# Fitting a minibinder to Leptospira hypoxanthine phosphoribosyltransferase

A protein surface that mixes nonpolar side chains, charges and exposed backbone poses a chemical problem: a binder must cover the greasy parts without stripping water from polar groups and leaving them unpaired. The site studied here, on the purine salvage enzyme hypoxanthine phosphoribosyltransferase from Leptospira, spread such a mixture across helices, a strand and loops.

Target sequence: MKNNTSNFNNIPFQTLFNEEMISSRVKELGLQIANDYQGKNPVFVCVLRGGIYFFSDLTKAVPIPIELDFIQAKSYVGMESSGNVELIKDLDSEISGRDILIVEDIVDTGRTLKFLISHILSKKPKSLEIASLLFKEGGEAVGYPIKYIGWNIGKEFVIGYGLDYDGKFRNLPGVFIYSEE

Starting minibinder, 67 residues: MTEFEENIADFREFAENMNEDLLEKHLRYQKRLLALKGPNYEQVKERVKITKKRLRELAREEKRRRQ

Predicted starting complex, target first:
């Protein structure tokens, strides 16, 4: 009963993707994105909060001129399908006629991402693509193609590298499977 | 409302806000998904229908503007 209740370091964390794997994969994606966006001066949009680590590493791996912006939305706990999503921080930039890349940490059932796609599309960008470090089984329900995917994963509950459990573990230096003993 | 119906309503909203280039790109993507016959085949069929309808609507709007 007392194992793991007083110290989160006692919770078993199976490494799924370590720092080296993430760095290598981000470099590959960055070069692909640079090739696709050459000459377009795109706006890369970080989905806060979970996207900050992937966004930071990815943008440094894209060796072309880009602009950065940030957006944050929050869904209500326990209301997965009824779906009120609140926009906490909107874009600072005018994006009408611009090429936009949304950068996410993980695509799953996608309530927040669906809201953000609709919101951004309503601003009439020239184009919209999505990069996500992780694509979870079932993420096809979002209904918008994810052009740049780090890894496909199953139904595992993952933490680290921006991904949280109850606001914790975002700063772990890799992606881990969260489990209890 | 079922999860299927909700997903289709969400996609209809996307399609209403897409320009012609995005709609054409999305149509090609959805047709590739149909060929794979994956677990979301029925949703993809509905998305194709919605995308094609929106493209026809934009074509009619373009003709009206030229007059």
């Amino acid at each position: 009963m007392k194992n793991n209740t007083s110290n989160f370091n006692n919770i078993p964390f199976q490494t799924l993707f370590n720092e080296e794997m993430i760095s290598s994969r981000v470099k590959e994606l960055g070069l692909q994105i640079a090739n696709d966006y050459q000459g377009k001066n795109p706006v890369f949009v970080c989905v806060l909060r979970g996207g900050i680590y992937f966004f930071s590493d990815l943008t440094k791996a894209v060796p072309i001129p880009i602009e950065l912006d940030f957006i944050q939305a929050k869904s209500y706990v326990g209301m997965e399908s009824s779906g009120n999503v609140e926009l906490i921080k909107d874009l600072d930039s005018e994006i009408s006629g611009r090429d936009i890349l949304i950068v996410e940490d993980i695509v799953d059932t996608g309530r927040t991402l669906k809201f953000l796609i609709s919101h951004i599309l309503s601003k009439k960008p020239k184009s919209l693509e999505i990069a996500s470090l992780l694509f979870k089984e079932g993420g096809e329900a979002v209904g918008y193609p994810i052009k740049y995917i780090g890894w496909n994963i199953g139904k595992e509950f993952v933490i680290g590298y921006g991904l949280d459990y109850d606001g914790k573990f975002r700063n772990l230096p890799g992606v881990f499977i969260y489990s209890e003993e | 409302m079922t999860e299927f119906e909700e997903n289709i309503a969400d996609f209809r909203e996307f399609a209403e806000n897409m320009n012609e280039d995005l709609l054409e790109k999305h149509l090609r993507y959805q047709k590739r998904l149909l060929a794979l016959k994956g677990p979301n085949y029925e949703q993809v069929k509905e998305r194709v229908k919605i995308t094609k309808k929106r493209l026809r609507e934009l074509a009619r709007e373009e003709k009206r503007r030229r007059q």

All structures were modeled, and every effect on binding is a computed estimate that has not been checked by experiment.

In the starting model, binder helix 1 lay against a target helix, with its Phe14 among the target's Lys114, Ile117, Ser118, Leu121 and Tyr144. Binder helix 2 covered the target loop bearing Tyr144 and Pro145. Salt bridges joined binder Asp10 to target Lys114 and binder Lys25 to target Glu129. Each step made replacements in the running best, initially this design.

## Step 1: L22I and N40F

With L22I in binder helix 2 and N40F in a binder loop, computed binding went down sharply. Leu22 had only grazed target Leu121, Tyr144 and the stretch from Lys126 to Leu128, while Asn40 had just reached target Glu140. The variant could not be placed reliably on the target, so no new contacts were available to explain the loss. The starting design was retained.

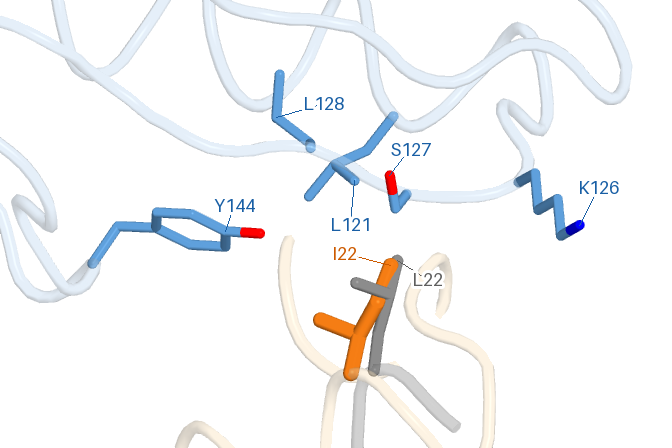
The binder's L22I replacement, old side chain in gray and new in orange, with target Leu121, Lys126, Ser127, Leu128 and Tyr144 in blue. Throughout, dashed lines are the polar contacts of just the one model drawn; the text counts only contacts that most of the models share.

## Step 2: F14T, N17I and H26L

The combination of F14T and N17I in helix 1 with H26L in helix 2 ranked far worse and was discarded. Besides the broad packing of Phe14, binder Asn17 had rested on target Leu121 and Ser122, and binder His26 on target Tyr144 and Pro145. No dependable bound arrangement emerged. Threonine and isoleucine branch at the beta carbon and may have suited the helix poorly, but the effects of the replacements could not be separated.

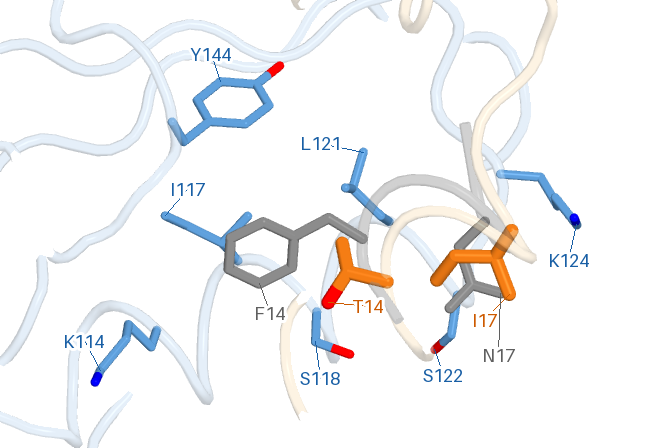
F14T and N17I, shown with target residues including Lys114, Ile117, Ser118, Leu121 and Ser122.

## Step 3: N7I, F14D and N17Y

Making N7I, F14D and N17Y together in helix 1 left computed binding about level, and none was kept. Ile7 lost the hydrogen bond that Asn7 had made to target Lys114, and binder Asp10 lost its salt bridge to that lysine. Asp14 covered less than phenylalanine had, but touched target Leu121 and hydrogen-bonded to Ser118. Tyr17 extended the packing at its position to target Lys124, and binder Tyr29 gained contact with target Tyr144. Gains plausibly offset losses.

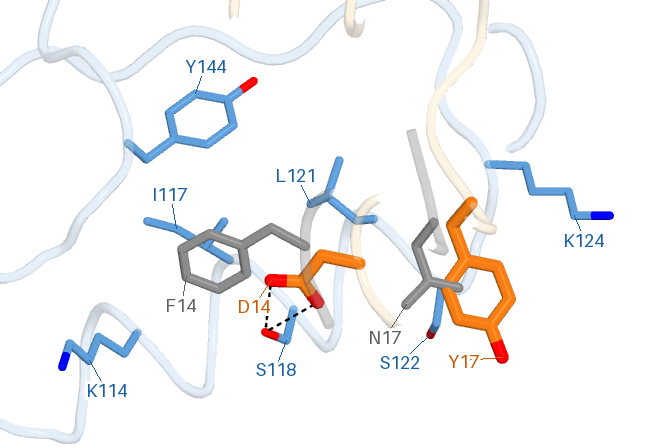
F14D and N17Y beside target residues including Lys114, Ser118, Leu121, Ser122 and Lys124.

## Step 4: L22I

On its own, L22I was predicted to weaken binding greatly and was rejected. The light contacts of Leu22 around target Leu121 and Tyr144 gave way to a complex with no trustworthy placement. This replacement was therefore enough to produce a loss like that in step 1. Isoleucine moves the branch of leucine closer to the backbone, which may have disturbed helix 2 in this sequence, although the contacts did not reveal a cause.

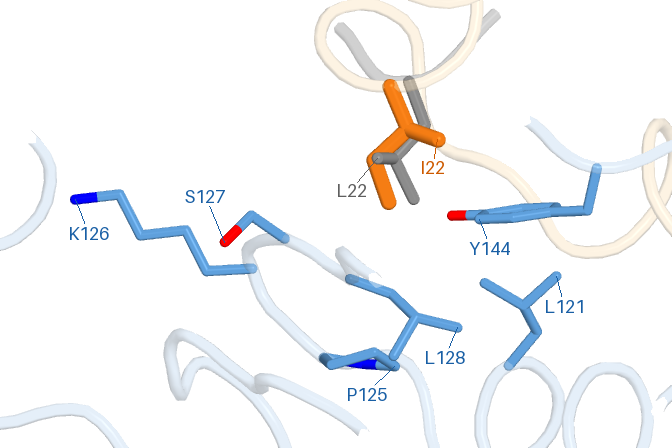
L22I with target Leu121, Pro125, Lys126, Ser127, Leu128 and Tyr144.

## Step 5: N17G

N17G, near the end of helix 1, ranked about the same and was not adopted. Removing the side chain exchanged packing on target Leu121 and Ser122 for faint contact with Leu121 and Lys124. Meanwhile, the backbone of binder Glu16 hydrogen-bonded to target Lys124, and binder Asn19 bonded to the backbone of target Pro125. The flexibility of glycine may have let its neighbors compensate.

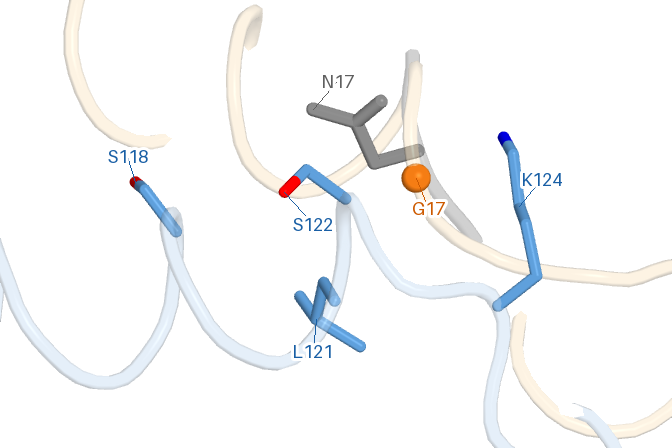
N17G opposite target Ser118, Leu121, Ser122 and Lys124.

## Step 6: H26N and R32K

Computed binding went up with H26N and R32K, both in helix 2, and this variant became the running best. His26 had lain against target Tyr144 and Pro145, whereas the smaller Asn26 only brushed them and Gly143. Binder Phe11 now packed against target Gly143, and binder Gln30 hydrogen-bonded to its backbone, although Phe14 lost contact with target Tyr144.

Glycine leaves its backbone accessible, and a smaller residue opposite may have allowed the binder to settle against it. Binder position 32 made no persistent target contact before or after, but its contribution was not tested separately.

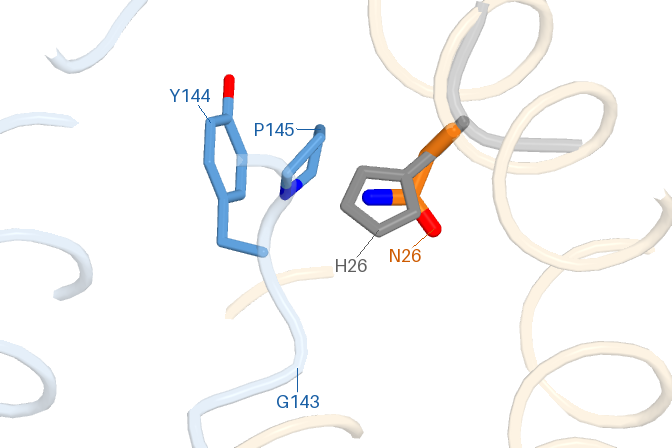
H26N next to target Gly143, Tyr144 and Pro145.

## Step 7: E13M

The helix 1 replacement E13M made little difference to predicted binding, so Glu13 stayed. Glutamate had packed against target Ser118 and hydrogen-bonded to it, while methionine scarcely reached it. The bond was apparently worth little, as is common where water can serve as an alternative partner.

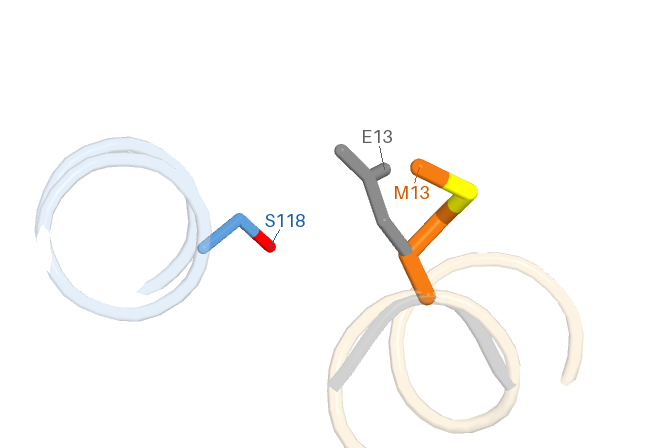
E13M and target Ser118.

## Step 8: Y29L

Y29L in helix 2 ranked far worse than the running best and was dropped. Both tyrosine and leucine packed against target Pro145, and binder Glu6 even gained contact with target Ser82, so the contacts alone did not explain the result. An aromatic face often interacts favorably with a proline ring, and leucine may have touched the same residue without supplying that interaction.

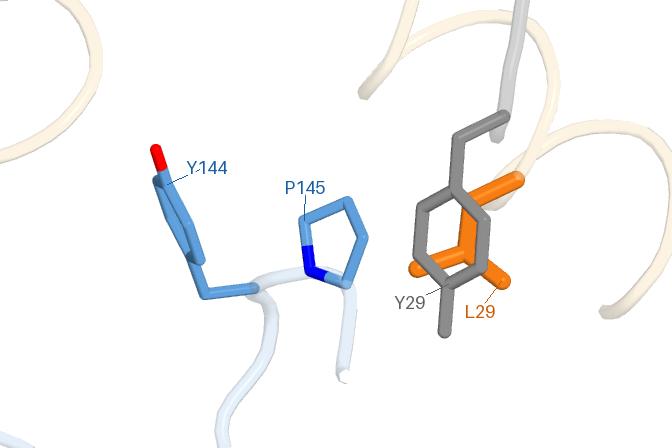
Y29L alongside target Tyr144 and Pro145.

## Step 9: F14M

F14M in helix 1 was predicted to strengthen binding and joined H26N and R32K in the running best. Met14 kept the packing against target Lys114, Ile117 and Ser118 but gave up Leu121. Further along the helix, binder Glu6 packed against target Arg111, and binder Asp10 formed a salt bridge with that arginine. Binder Asn7 switched its hydrogen bond from target Lys114 to the backbone of Ala141, while binder Asn19 lost its bond to target Lys126. A flexible, unbranched side chain may have let the helix seat more comfortably than a rigid ring did.

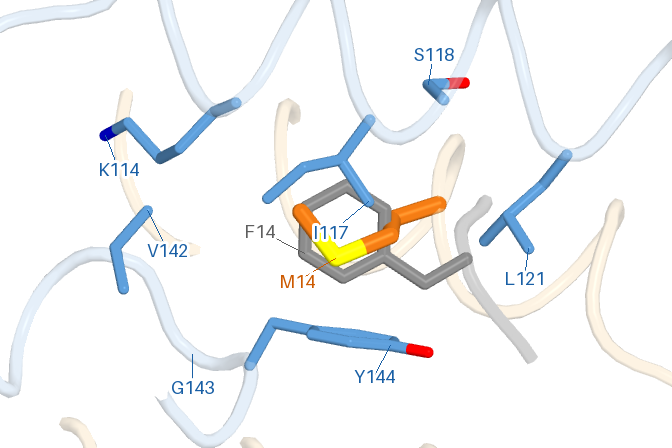
F14M among target residues including Lys114, Ile117, Ser118, Leu121 and Tyr144.

## Step 10: E6Q

Computed binding held steady after E6Q, early in helix 1, and the running best was unchanged. Glutamine lay against target Arg111 as glutamate had. Removing a negative charge beside an arginine might seem costly, but here the charge appeared to contribute little.

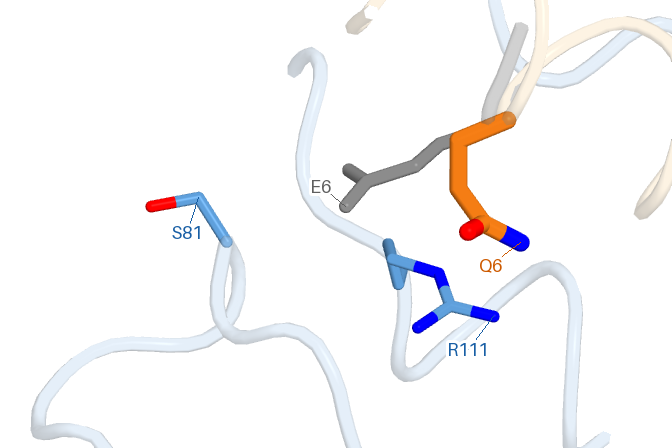
E6Q with target Ser81 and Arg111.

## Step 11: D10L, E13S and M18F

D10L and E13S in helix 1, combined with M18F in the following loop, sent computed binding steeply down, and all were discarded. Leu10 touched target Arg111 and Lys114 but could not reproduce the salt bridges that Asp10 had made with them. Ser13 formed a backbone hydrogen bond to target Ser118, and Phe18 covered target Leu121 and Tyr144 as methionine had. Binder Leu22 gained packing on target Leu121, while binder Asn7 lost its bond to target Ala141. Leaving the positive charges without their partner was a plausible cause, though D10L was never tested alone.

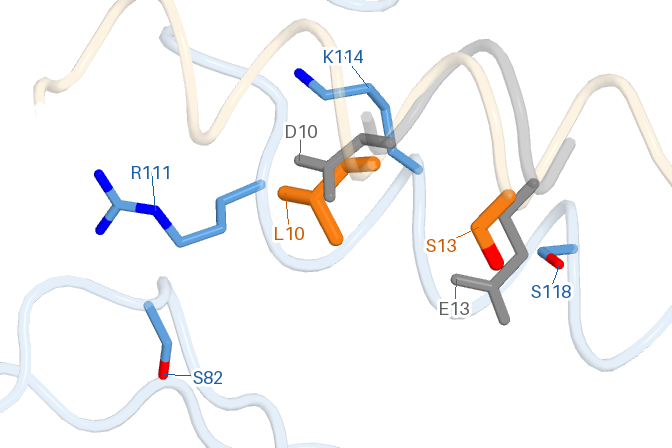
D10L and E13S facing target Ser82, Arg111, Lys114 and Ser118.

## Step 12: N26Y

With N26Y in helix 2, the design ranked far worse, and Asn26 was retained. In the running best, asparagine hydrogen-bonded to the backbone of target Gly143. Tyrosine also made such a bond and added packing on Gly143, Tyr144 and Pro145. However, binder Phe11 left target Gly143, binder Glu6 left target Arg111, and several other contacts reverted to their pattern before step 9. The bulky ring may have propped the binder away from the loop, gaining local contact at the expense of overall fit.

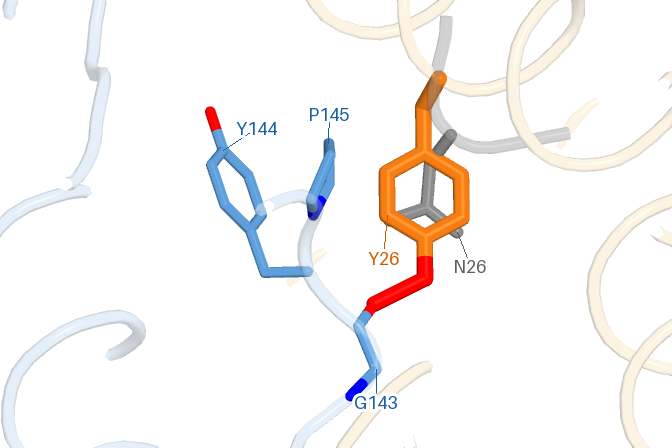
N26Y against target Gly143, Tyr144 and Pro145.

## Step 13: N17G, L22I and N40F

Together, N17G, L22I and N40F were predicted to strengthen binding, and all were carried forward. Gly17 surrendered a hydrogen bond to target Ser118 and packing on Leu121 and Ser122. Ile22 packed against target Ser127 and Tyr144, where leucine had made only glancing contact with the target. Phe40 exchanged a hydrogen bond to target Glu140 for packing across Gly138, Glu140 and Ala141. Binder Asn19 and Arg47 gained bonds to the target backbone at Lys126 and Ala141, respectively, while Asn7 returned to target Lys114 and Glu6 loosened from target Arg111.

In the starting design, these replacements had been neutral or severely unfavorable. Glycine may have given Ile22 room to settle, or the replacements already adopted may have changed its surroundings. No single member of the set could be credited.

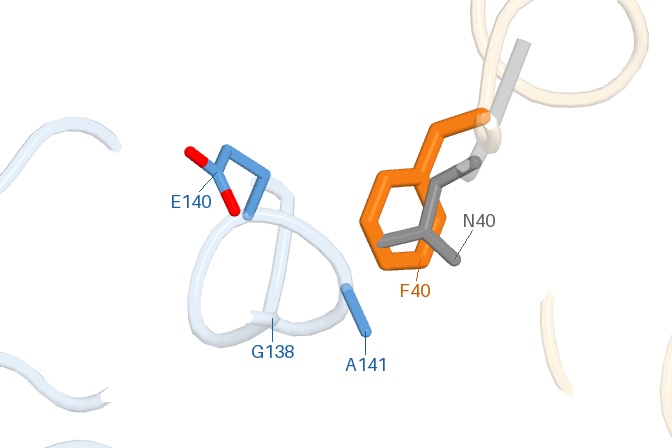
N40F with target Gly138, Glu140 and Ala141.

## Step 14: G17N and N26H

Restoring the original residues through G17N and N26H ranked worse, so the running best stood. Asn17 regained packing on target Leu121 and Ser122. His26 again rested on target Tyr144 and Pro145, but the bond from position 26 to target Gly143 disappeared, as did the contacts of binder Phe11 and Gln30 with that glycine. Binder Tyr29 also left target Tyr144. This mirrored step 6 and, with step 12, suggested that a ring at position 26 obstructed the loop, although G17N may have shared in the loss.

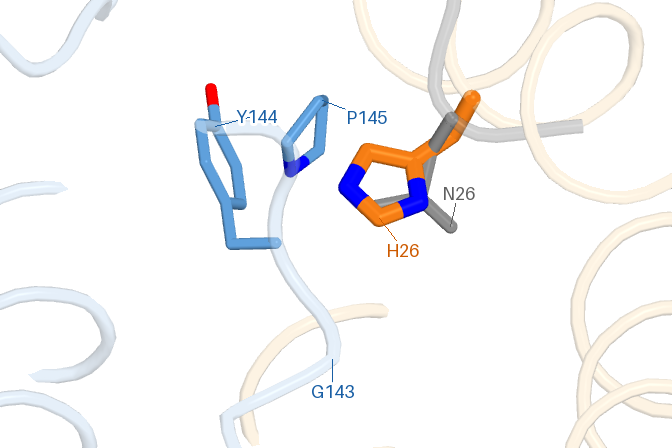
N26H beside target Gly143, Tyr144 and Pro145.

## Step 15: E6Q and F11H

The helix 1 pair E6Q and F11H left predicted binding essentially unchanged and was not kept. Gln6 packed more closely against target Arg111 than glutamate had, while His11 made only marginal contact with target Gly143, which phenylalanine had covered. Binder Tyr29 now reached that glycine, perhaps compensating. Binder Asn7 moved from target Lys114 to Ala141, and binder Arg47 lost its bond to that alanine.

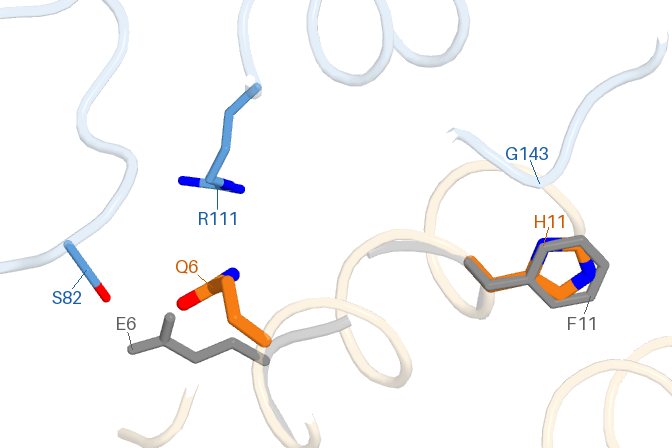
E6Q and F11H with target Ser82, Arg111 and Gly143.

## Step 16: E6Q

E6Q alone ranked level with the running best, and Glu6 remained. A slight touch on target Arg111 became firmer packing, with no other change in contacts. As in step 10, the position appeared indifferent to the choice between acid and amide.

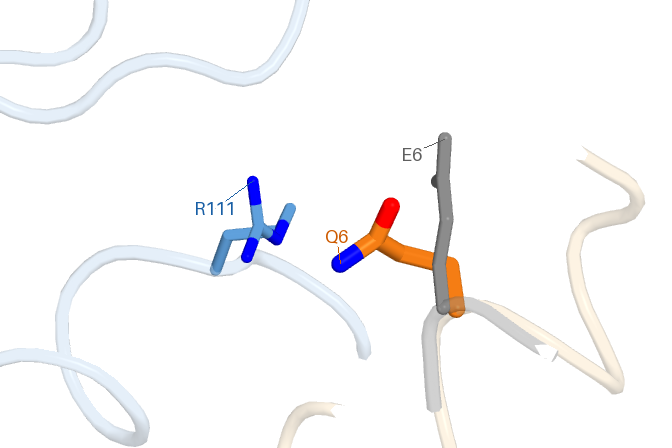
E6Q near target Arg111.

## The final design and what the site favored

The overall best was the design from step 13, carrying F14M, N17G, L22I, H26N, R32K and N40F. It ranked far better than the start, and its interface was predicted with confidence.

Final sequence: MTEFEENIADFREMAEGMNEDILEKNLRYQKKLLALKGPFYEQVKERVKITKKRLRELAREEKRRRQ

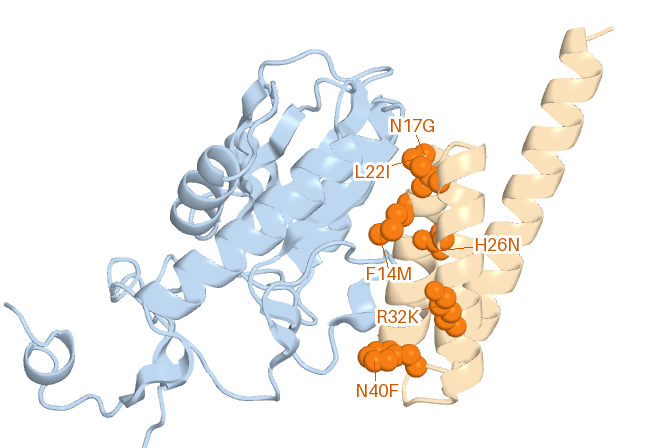
The whole final complex, with the target in pale blue, the binder in pale orange and side chains that differ from the start as orange spheres.

The predictions favored a nonpolar center in which binder Met14, Met18 and Ile22 gathered around target Tyr144, with the methionines also reaching Ile117 and Leu121. Flexible methionine was preferred to phenylalanine at position 14, whereas position 29 favored aromatic tyrosine over leucine against target Pro145. Complementary charges flanked this center, with binder Asp10 at target Lys114 and binder Lys25 at target Glu129, although the latter pair was never varied. At the backbone of target Gly143, the models favored a small polar Asn26, accompanied by Gln30. Gly17, Ile22 and Phe40 were favored as a set in the already modified binder, while positions 6 and 13 tolerated the single replacements tried.

The predictions argued against a ring at binder position 26, leucine at position 29, isoleucine at position 22 without the accompanying changes and, less certainly, removal of the acid at position 10.